Q: How does a nanobody grip a site made largely of loops, where charged side chains that favor water sit beside nonpolar ones that avoid it? The target here is a thioesterase from Pseudomonadota.

Target sequence: MNLWFRLIWMLLTSRLRPRAGIFDTTVLRMRVLPNDLDFNGHVNNGRYYTLADIGRMDFVLRTGAAKVALQRKAAPIVGDNMAKFRKDLKLFERYELHTRVLGWDEKWVFMEHRFVRGGRVGGLVLMRGLFRARDGVVTPAELLHDMQVDVPSPALPAWVAEWSAACDRLAGDVRAEEALAATPPAPGHRAPELPAARPGHLGGR

Starting nanobody: EVQLVESGGGVVQPGGSLRLSCVASRIIVSLRNMAWYRQTPGNQRDWLATILSNGQLAYADSVKGRFTVSRDNAKNTVYLQMNSLRPEDTALYYCRDSDYPYWGQGTLVTVSS

Co-folded model of the target and the binder:
């Protein structure tokens, strides 16, 4: 389900919030609405991702990253999301959506979204994403240079780096599966013979 | 509760210098990303500079080359050294822990002859 009213409200009110540095946590104050709930009366698990999208849009607007991306005609792309669900948010409860950059590598920006109520984190979304222009990916280094903030990435938590590597392995596995399925056997193709065993043992070099 | 107390504001002539201080309690500034902001009447607060916990520095373009952020870990204090001050630098100056949207009263800097 689209959250067009919340998105439009965030956009209209953006200038009322501070213009933030890229290492600041931005905060949106929100309330659980009936259209956030699933059949069981809990916030829909997928809704955390769409709410996180709103927080991320607010963050890129307030930090000036959106202006720079637009100047490059680059669109934001979410590569991967993961969520940790800890404590349900109940209908009509007020909460804060906290958004921050954890760091970046040569390709990906890593961002964290926390759903906070009463000082407790009820849910957490980690994402990695990038900006893509017509002529390719805009790297985090290029984006930061255009923002005139030339600093190295903070160290990513080790588990974030491991998660990112797992996401890359998954993407690679899918591409390999697709390549195999798209390559029919050649007409008349005979399986190649096994490589000949090398006589003797391997000598060192 | 985290408390941040800004000080060192005052009146200074154009081209002058001023050093702001931010004394923190209930956090250790060397373990946090600490930032400076300013606000002019009728405008939103603007980010100026950040010192990351690892010691790296980031500056808004409007103050790059003129302002320097630093810290003294023994005094649990963050500083903003402001040089080559201009009348448009007149504002209320705030520090913050980058993760907490708490705003103190700030310290007023007035640049006028």

A: In general, it must cover nonpolar surface while giving buried polar groups new partners. Every effect described here rests on how a model rates a predicted interface, so structures and outcomes are computed, not measured. Numbering runs sequentially along each chain, without an antibody scheme.

Q: What does L52W do in CDR2?

A: Predicted affinity falls sharply. L52 rests against target F23, whereas the tryptophan design has no reliable pose. The indole may be too large for that space.

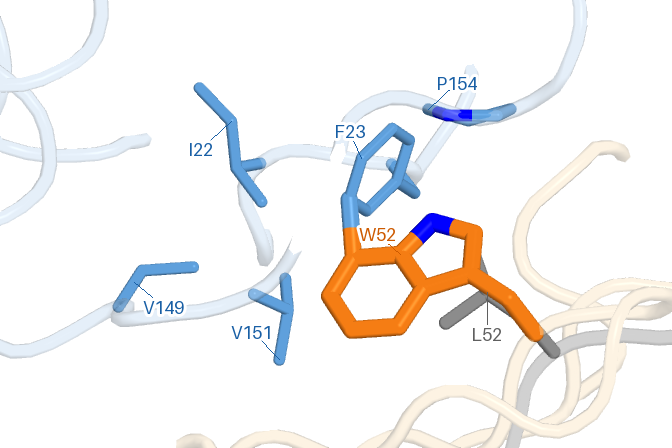
L52W beside target F23 and P154, with the old side chain gray, the new one orange and target residues blue. Dashes in these pictures mark polar contacts in a single prediction; the discussion ignores those that don't recur across predictions.

Q: And L52F together with A35G in CDR1?

A: The pair is predicted to be strongly deleterious. In the parent sequence, A35 grazes target D24 and L52 meets target F23, but this design cannot be placed confidently. Either added bulk or glycine's flexibility could be responsible.

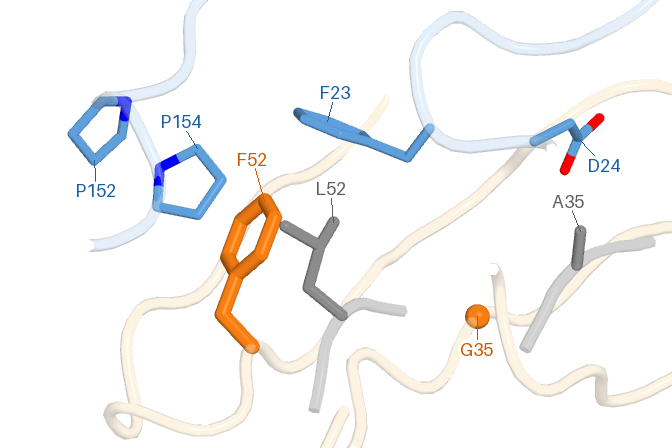
L52F and A35G near target F23 and D24.

Q: What about A35H alone?

A: It underperforms badly in silico. Alanine's light touch on target D24 gives way to an uncertain pose, perhaps because there is little room for a ring.

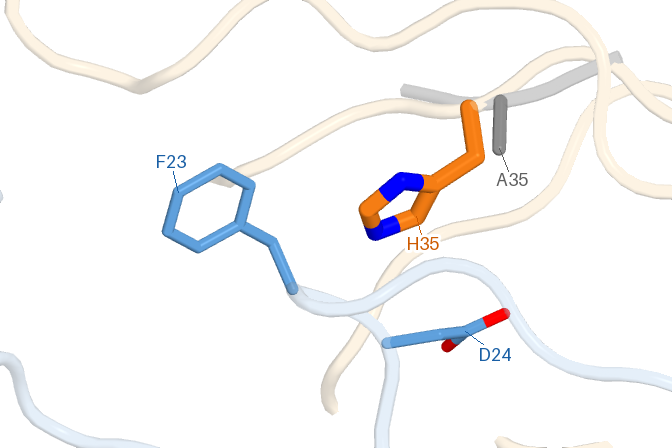
A35H with target F23 and D24.

Q: How does L57T in CDR2 fare with D99Y in CDR3?

A: Predicted affinity decreases greatly, and no dependable pose emerges. L57 only brushes target V151, while D99 hydrogen-bonds to target T25 and forms a salt bridge with target R100. Losing the acid seems the likelier cause, though neither edit is isolated.

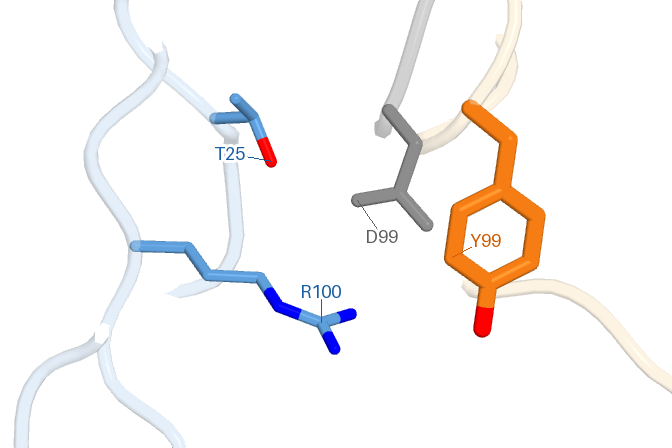
D99Y superimposed on the parent pose, with target T25 and R100.

Q: What happens with L52V?

A: It is predicted to weaken binding. Valine still contacts target F23, but binder Y37 loses its packing against target A20, and binder W47 its backbone hydrogen bond to target R19. The shorter, beta-branched side chain may shift how the framework sits.

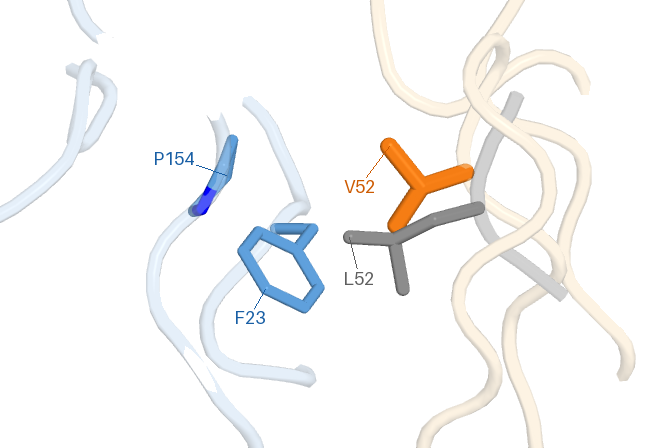
L52V with target F23 and P154.

Q: And N33L in CDR1 combined with D99H?

A: This design underperforms the parent sequence by a wide margin in silico, with no trustworthy pose. N33 lies at the edge of target F23, and histidine removes the negative charge facing target R100. Either edit could contribute.

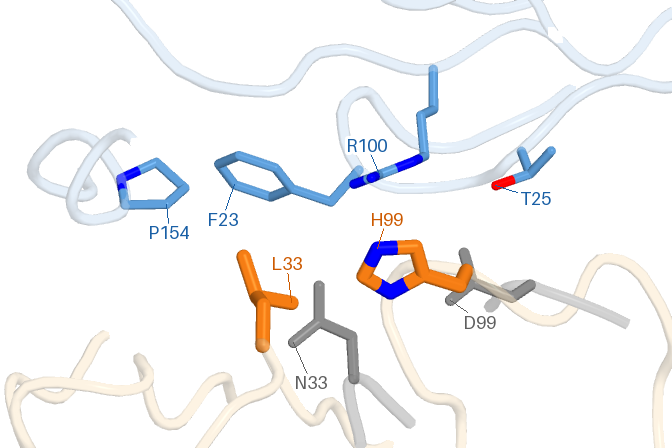
D99H and N33L with target F23, T25 and R100.

Q: What does D99R do by itself?

A: Predicted affinity falls steeply. The new contacts are uncertain, but arginine puts a positive charge where aspartate pairs with target R100. A need for that acid would fit the tyrosine and histidine designs too.

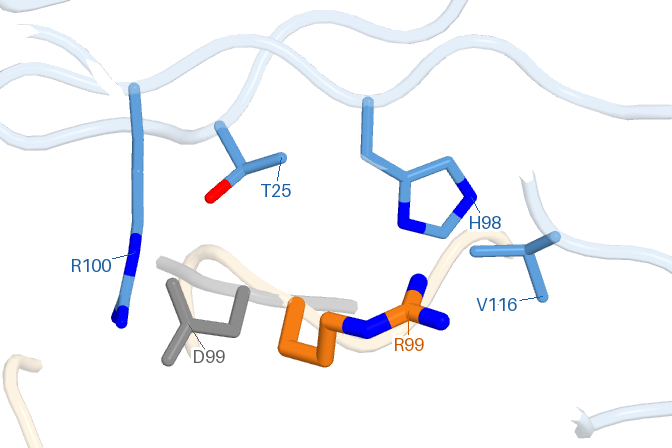
D99R superimposed on the parent pose, with target T25 and R100.

Q: And L52F with D99R?

A: Together they are predicted to weaken binding severely, leaving no convincing pose. The edits alter the partners of both target F23 and target R100, and D99R is already very costly alone. The starting nanobody remains the parent sequence.

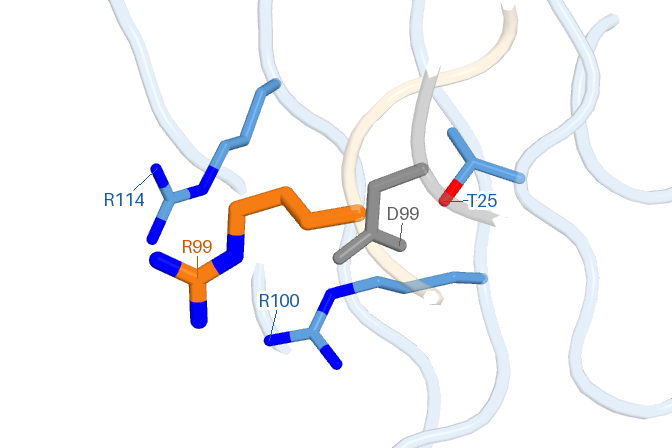
D99R near target T25, R100 and R114.

Q: What about Q56N in CDR2?

A: Predicted affinity rises, and this design becomes the parent sequence. Glutamine lies against target P152, while asparagine, the same amide on a shorter arm, only skims target V151 and P152. These lighter contacts do not explain the gain.

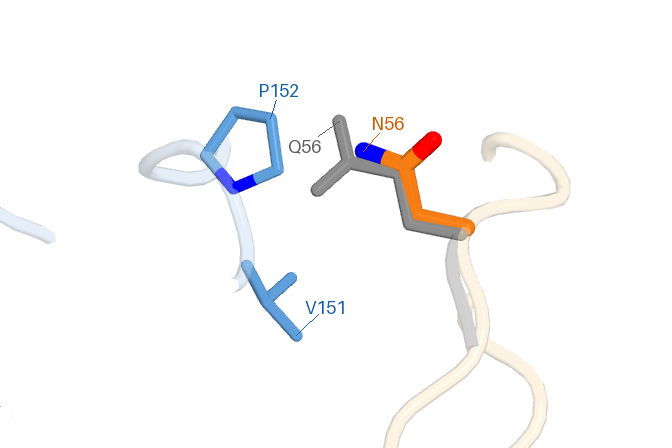
Q56N with target V151 and P152.

Q: How do S53A in CDR2 and P101D in CDR3 fare?

A: The pair is predicted to be beneficial, and both edits are carried forward. Binder position 53 has no lasting target contact either way, and D101 leans on target V27 as proline does. Binder T50 gains a hydrogen bond to target D24, and binder N56 and A58 settle against target V151 and F23, respectively. Hydrogen bonds from binder Q44 to target R15 and binder D99 to target T25 disappear. Replacing a rigid proline may let CDR3 adjust, but the credit cannot be divided.

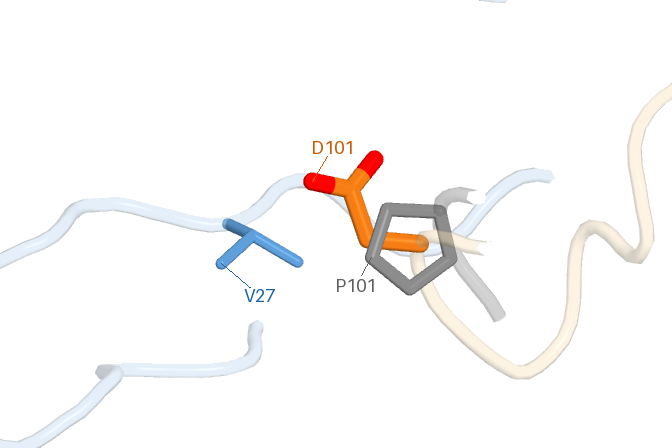
P101D beside target V27.

Q: What follows from A58M in CDR2 with Y100S in CDR3?

A: Predicted affinity decreases sharply, and the pose becomes unreliable. In the parent sequence, A58 sits against target F23, while binder Y100 hardly reaches target H98. Methionine may crowd the phenylalanine, although this design cannot separate the edits.

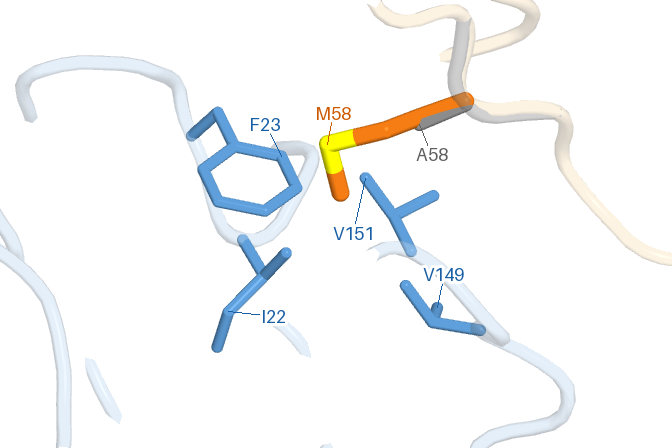
A58M superimposed on the parent pose, with target I22, F23, V149 and V151.

Q: And D101A?

A: It underperforms in silico. Alanine keeps only a faint contact with target V27, and binder T50 loses its hydrogen bond to target D24, though binder Q44 regains one to the target R15 backbone. Aspartate's reach or charge appears useful here.

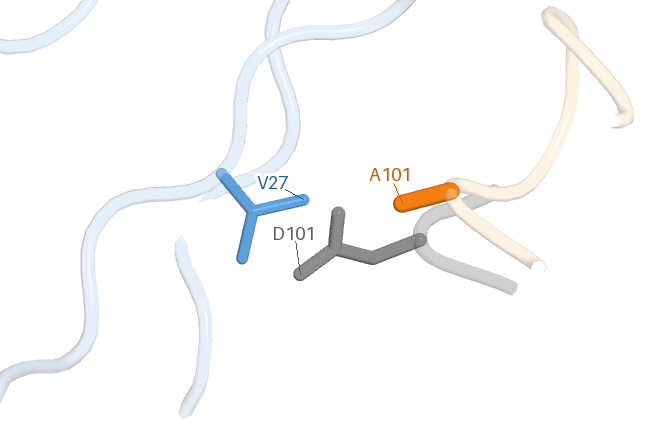
D101A beside target V27.

Q: What does N54D do in CDR2?

A: It is predicted to be highly deleterious. Both side chains merely graze target P154. Binder Q44 loses a hydrogen bond to the target S14 backbone, while binder D99 regains its salt bridge to target R100. The contacts do not explain so large an effect, though the added charge may be poorly accommodated.

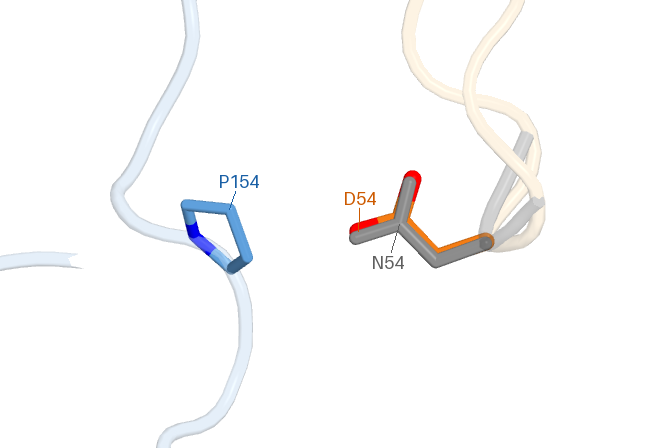
N54D beside target P154.

Q: How about S98E with D101N, both in CDR3?

A: Predicted affinity falls a long way, and the design has no credible pose. Binder S98 fits against target D24, hydrogen-bonds to it and pairs backbone to backbone with target T25. A longer, acidic glutamate could crowd and repel that aspartate, but D101N also removes a charge beside target V27.

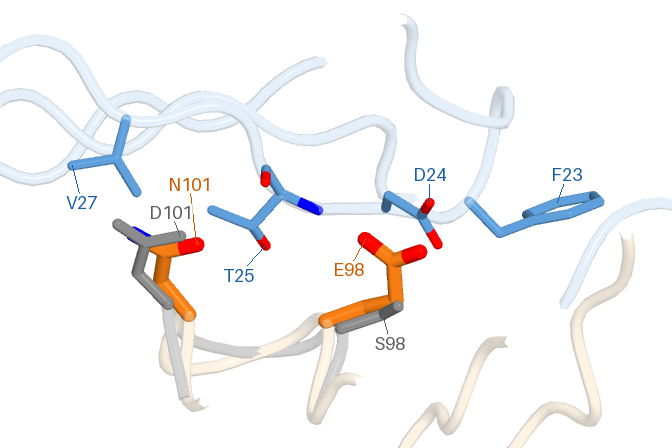
S98E and D101N superimposed on the parent pose, with target D24, T25 and V27.

Q: What about L57I with Y100S?

A: This design outperforms the parent sequence in silico and takes its place. Isoleucine brushes target V151 as leucine does, and binder position 100 trades a marginal contact with target H98 for one with target T25. Binder D61 gains a hydrogen bond to target Q148. Binder R96 loses a salt bridge to target D24, and binder Q44 and D99 lose hydrogen bonds to target R19 and T25, respectively.

Those exchanges do not clearly explain the gain, and neither edit can claim it. Still, Y100S is acceptable here, which points toward A58M as the trouble in the earlier pairing.

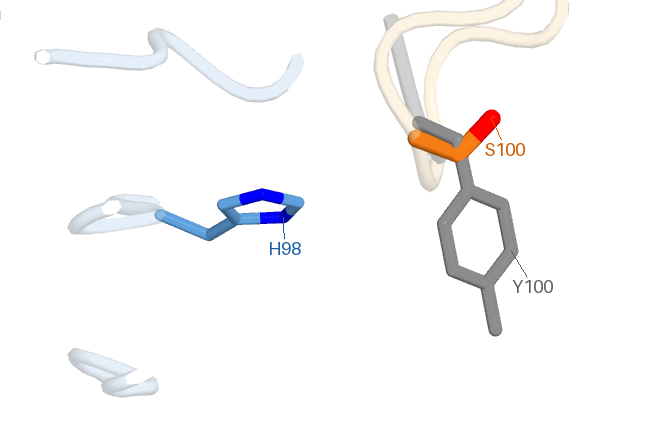
Y100S beside target H98.

Q: What happens with D101S?

A: Predicted affinity decreases. In the parent sequence, D101 contacts target V27 and forms a salt bridge with target R29, despite the nearby negative charge of target E96. Serine swaps these contacts for a hydrogen bond to that glutamate, and binder N33 loses its bond to the target F23 backbone. The salt bridge and packing seem to outweigh the repulsion.

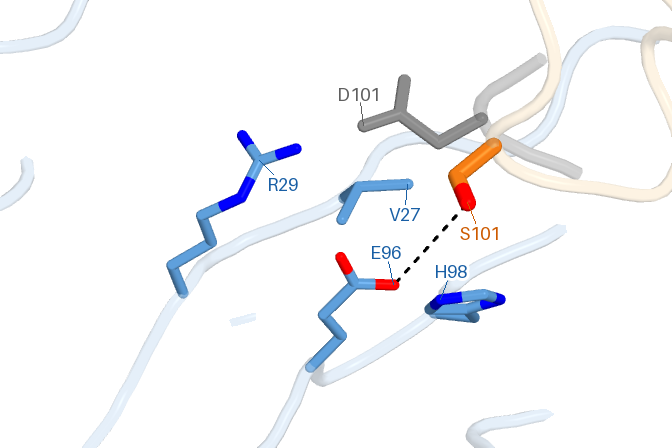
D101S with target V27, R29 and E96.

Q: And R96K in CDR3?

A: The edit is predicted to weaken binding. Arginine hydrogen-bonds to the backbone of target T25, which lysine scarcely reaches. Binder N33 and D61 also lose hydrogen bonds, while binder Q44 switches a backbone partner and binder N56 gains packing against target P152. Since the charge is unchanged, arginine's length and guanidinium group probably matter.

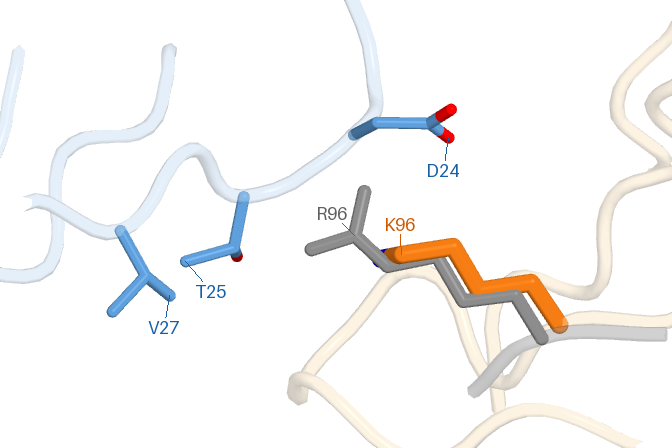
R96K with target D24, T25 and V27.

Q: What does S100K do?

A: It is predicted to be deleterious. Serine lightly touches target T25, whereas lysine finds no consistent partner. Binder D46 loses packing against target R19, although the binder D99 backbone gains a hydrogen bond to target T25. A positive charge may suit this arginine-rich site poorly, but no direct contact shows that.

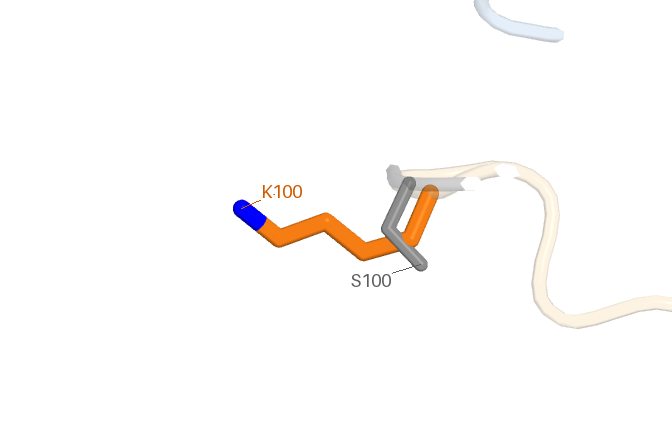
S100K, with no target residue close enough to be drawn.

Q: Which design comes out best overall?

A: The one carrying S53A, Q56N, L57I, Y100S and P101D. It far outperforms the starting nanobody in silico, and its interface is predicted with confidence.

Final sequence: EVQLVESGGGVVQPGGSLRLSCVASRIIVSLRNMAWYRQTPGNQRDWLATILANGNIAYADSVKGRFTVSRDNAKNTVYLQMNSLRPEDTALYYCRDSDSDYWGQGTLVTVSS

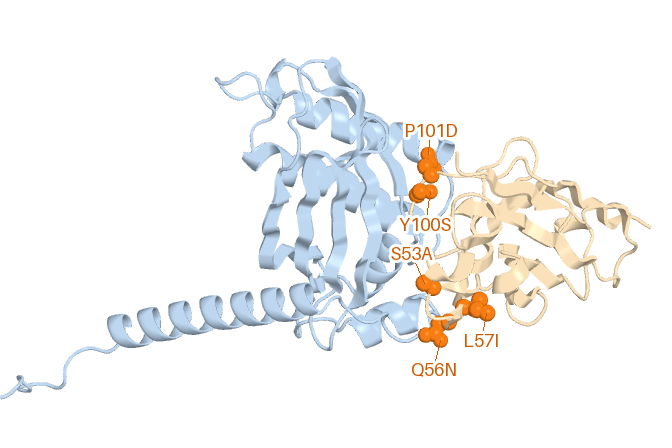
The whole final complex, with the target pale blue, the binder pale orange and side chains that differ from the start as orange spheres.

Q: What does this target want from a binder?

A: The modelled interface leans heavily on the framework. Binder Y37, W47 and W103 cover the target loop around P18 and A20, binder Q44, R45 and W47 bond to the target backbone, and binder D46 pairs with target R19. Binder D61 and K64 hold target Q148. No edit tests these positions.

Around target F23, the predictions favor leucine at binder position 52 and alanine at 58. Target D24 takes hydrogen bonds from binder Y37, W47, T50 and S98. In CDR3, the favored residues are a small serine at 98, arginine at 96 to reach the target T25 backbone, and aspartates at 99 and 101 facing target R100 and R29. At the binder's rim, the predictions prefer N56, and I57 together with S100.

They argue against rings at binder positions 35 and 52, valine at 52, an acid at 54, lysine at 96 or 100, and removing the aspartate at 99 or 101. Longer side chains at 58 and 98 also look risky, though that evidence comes only from paired edits.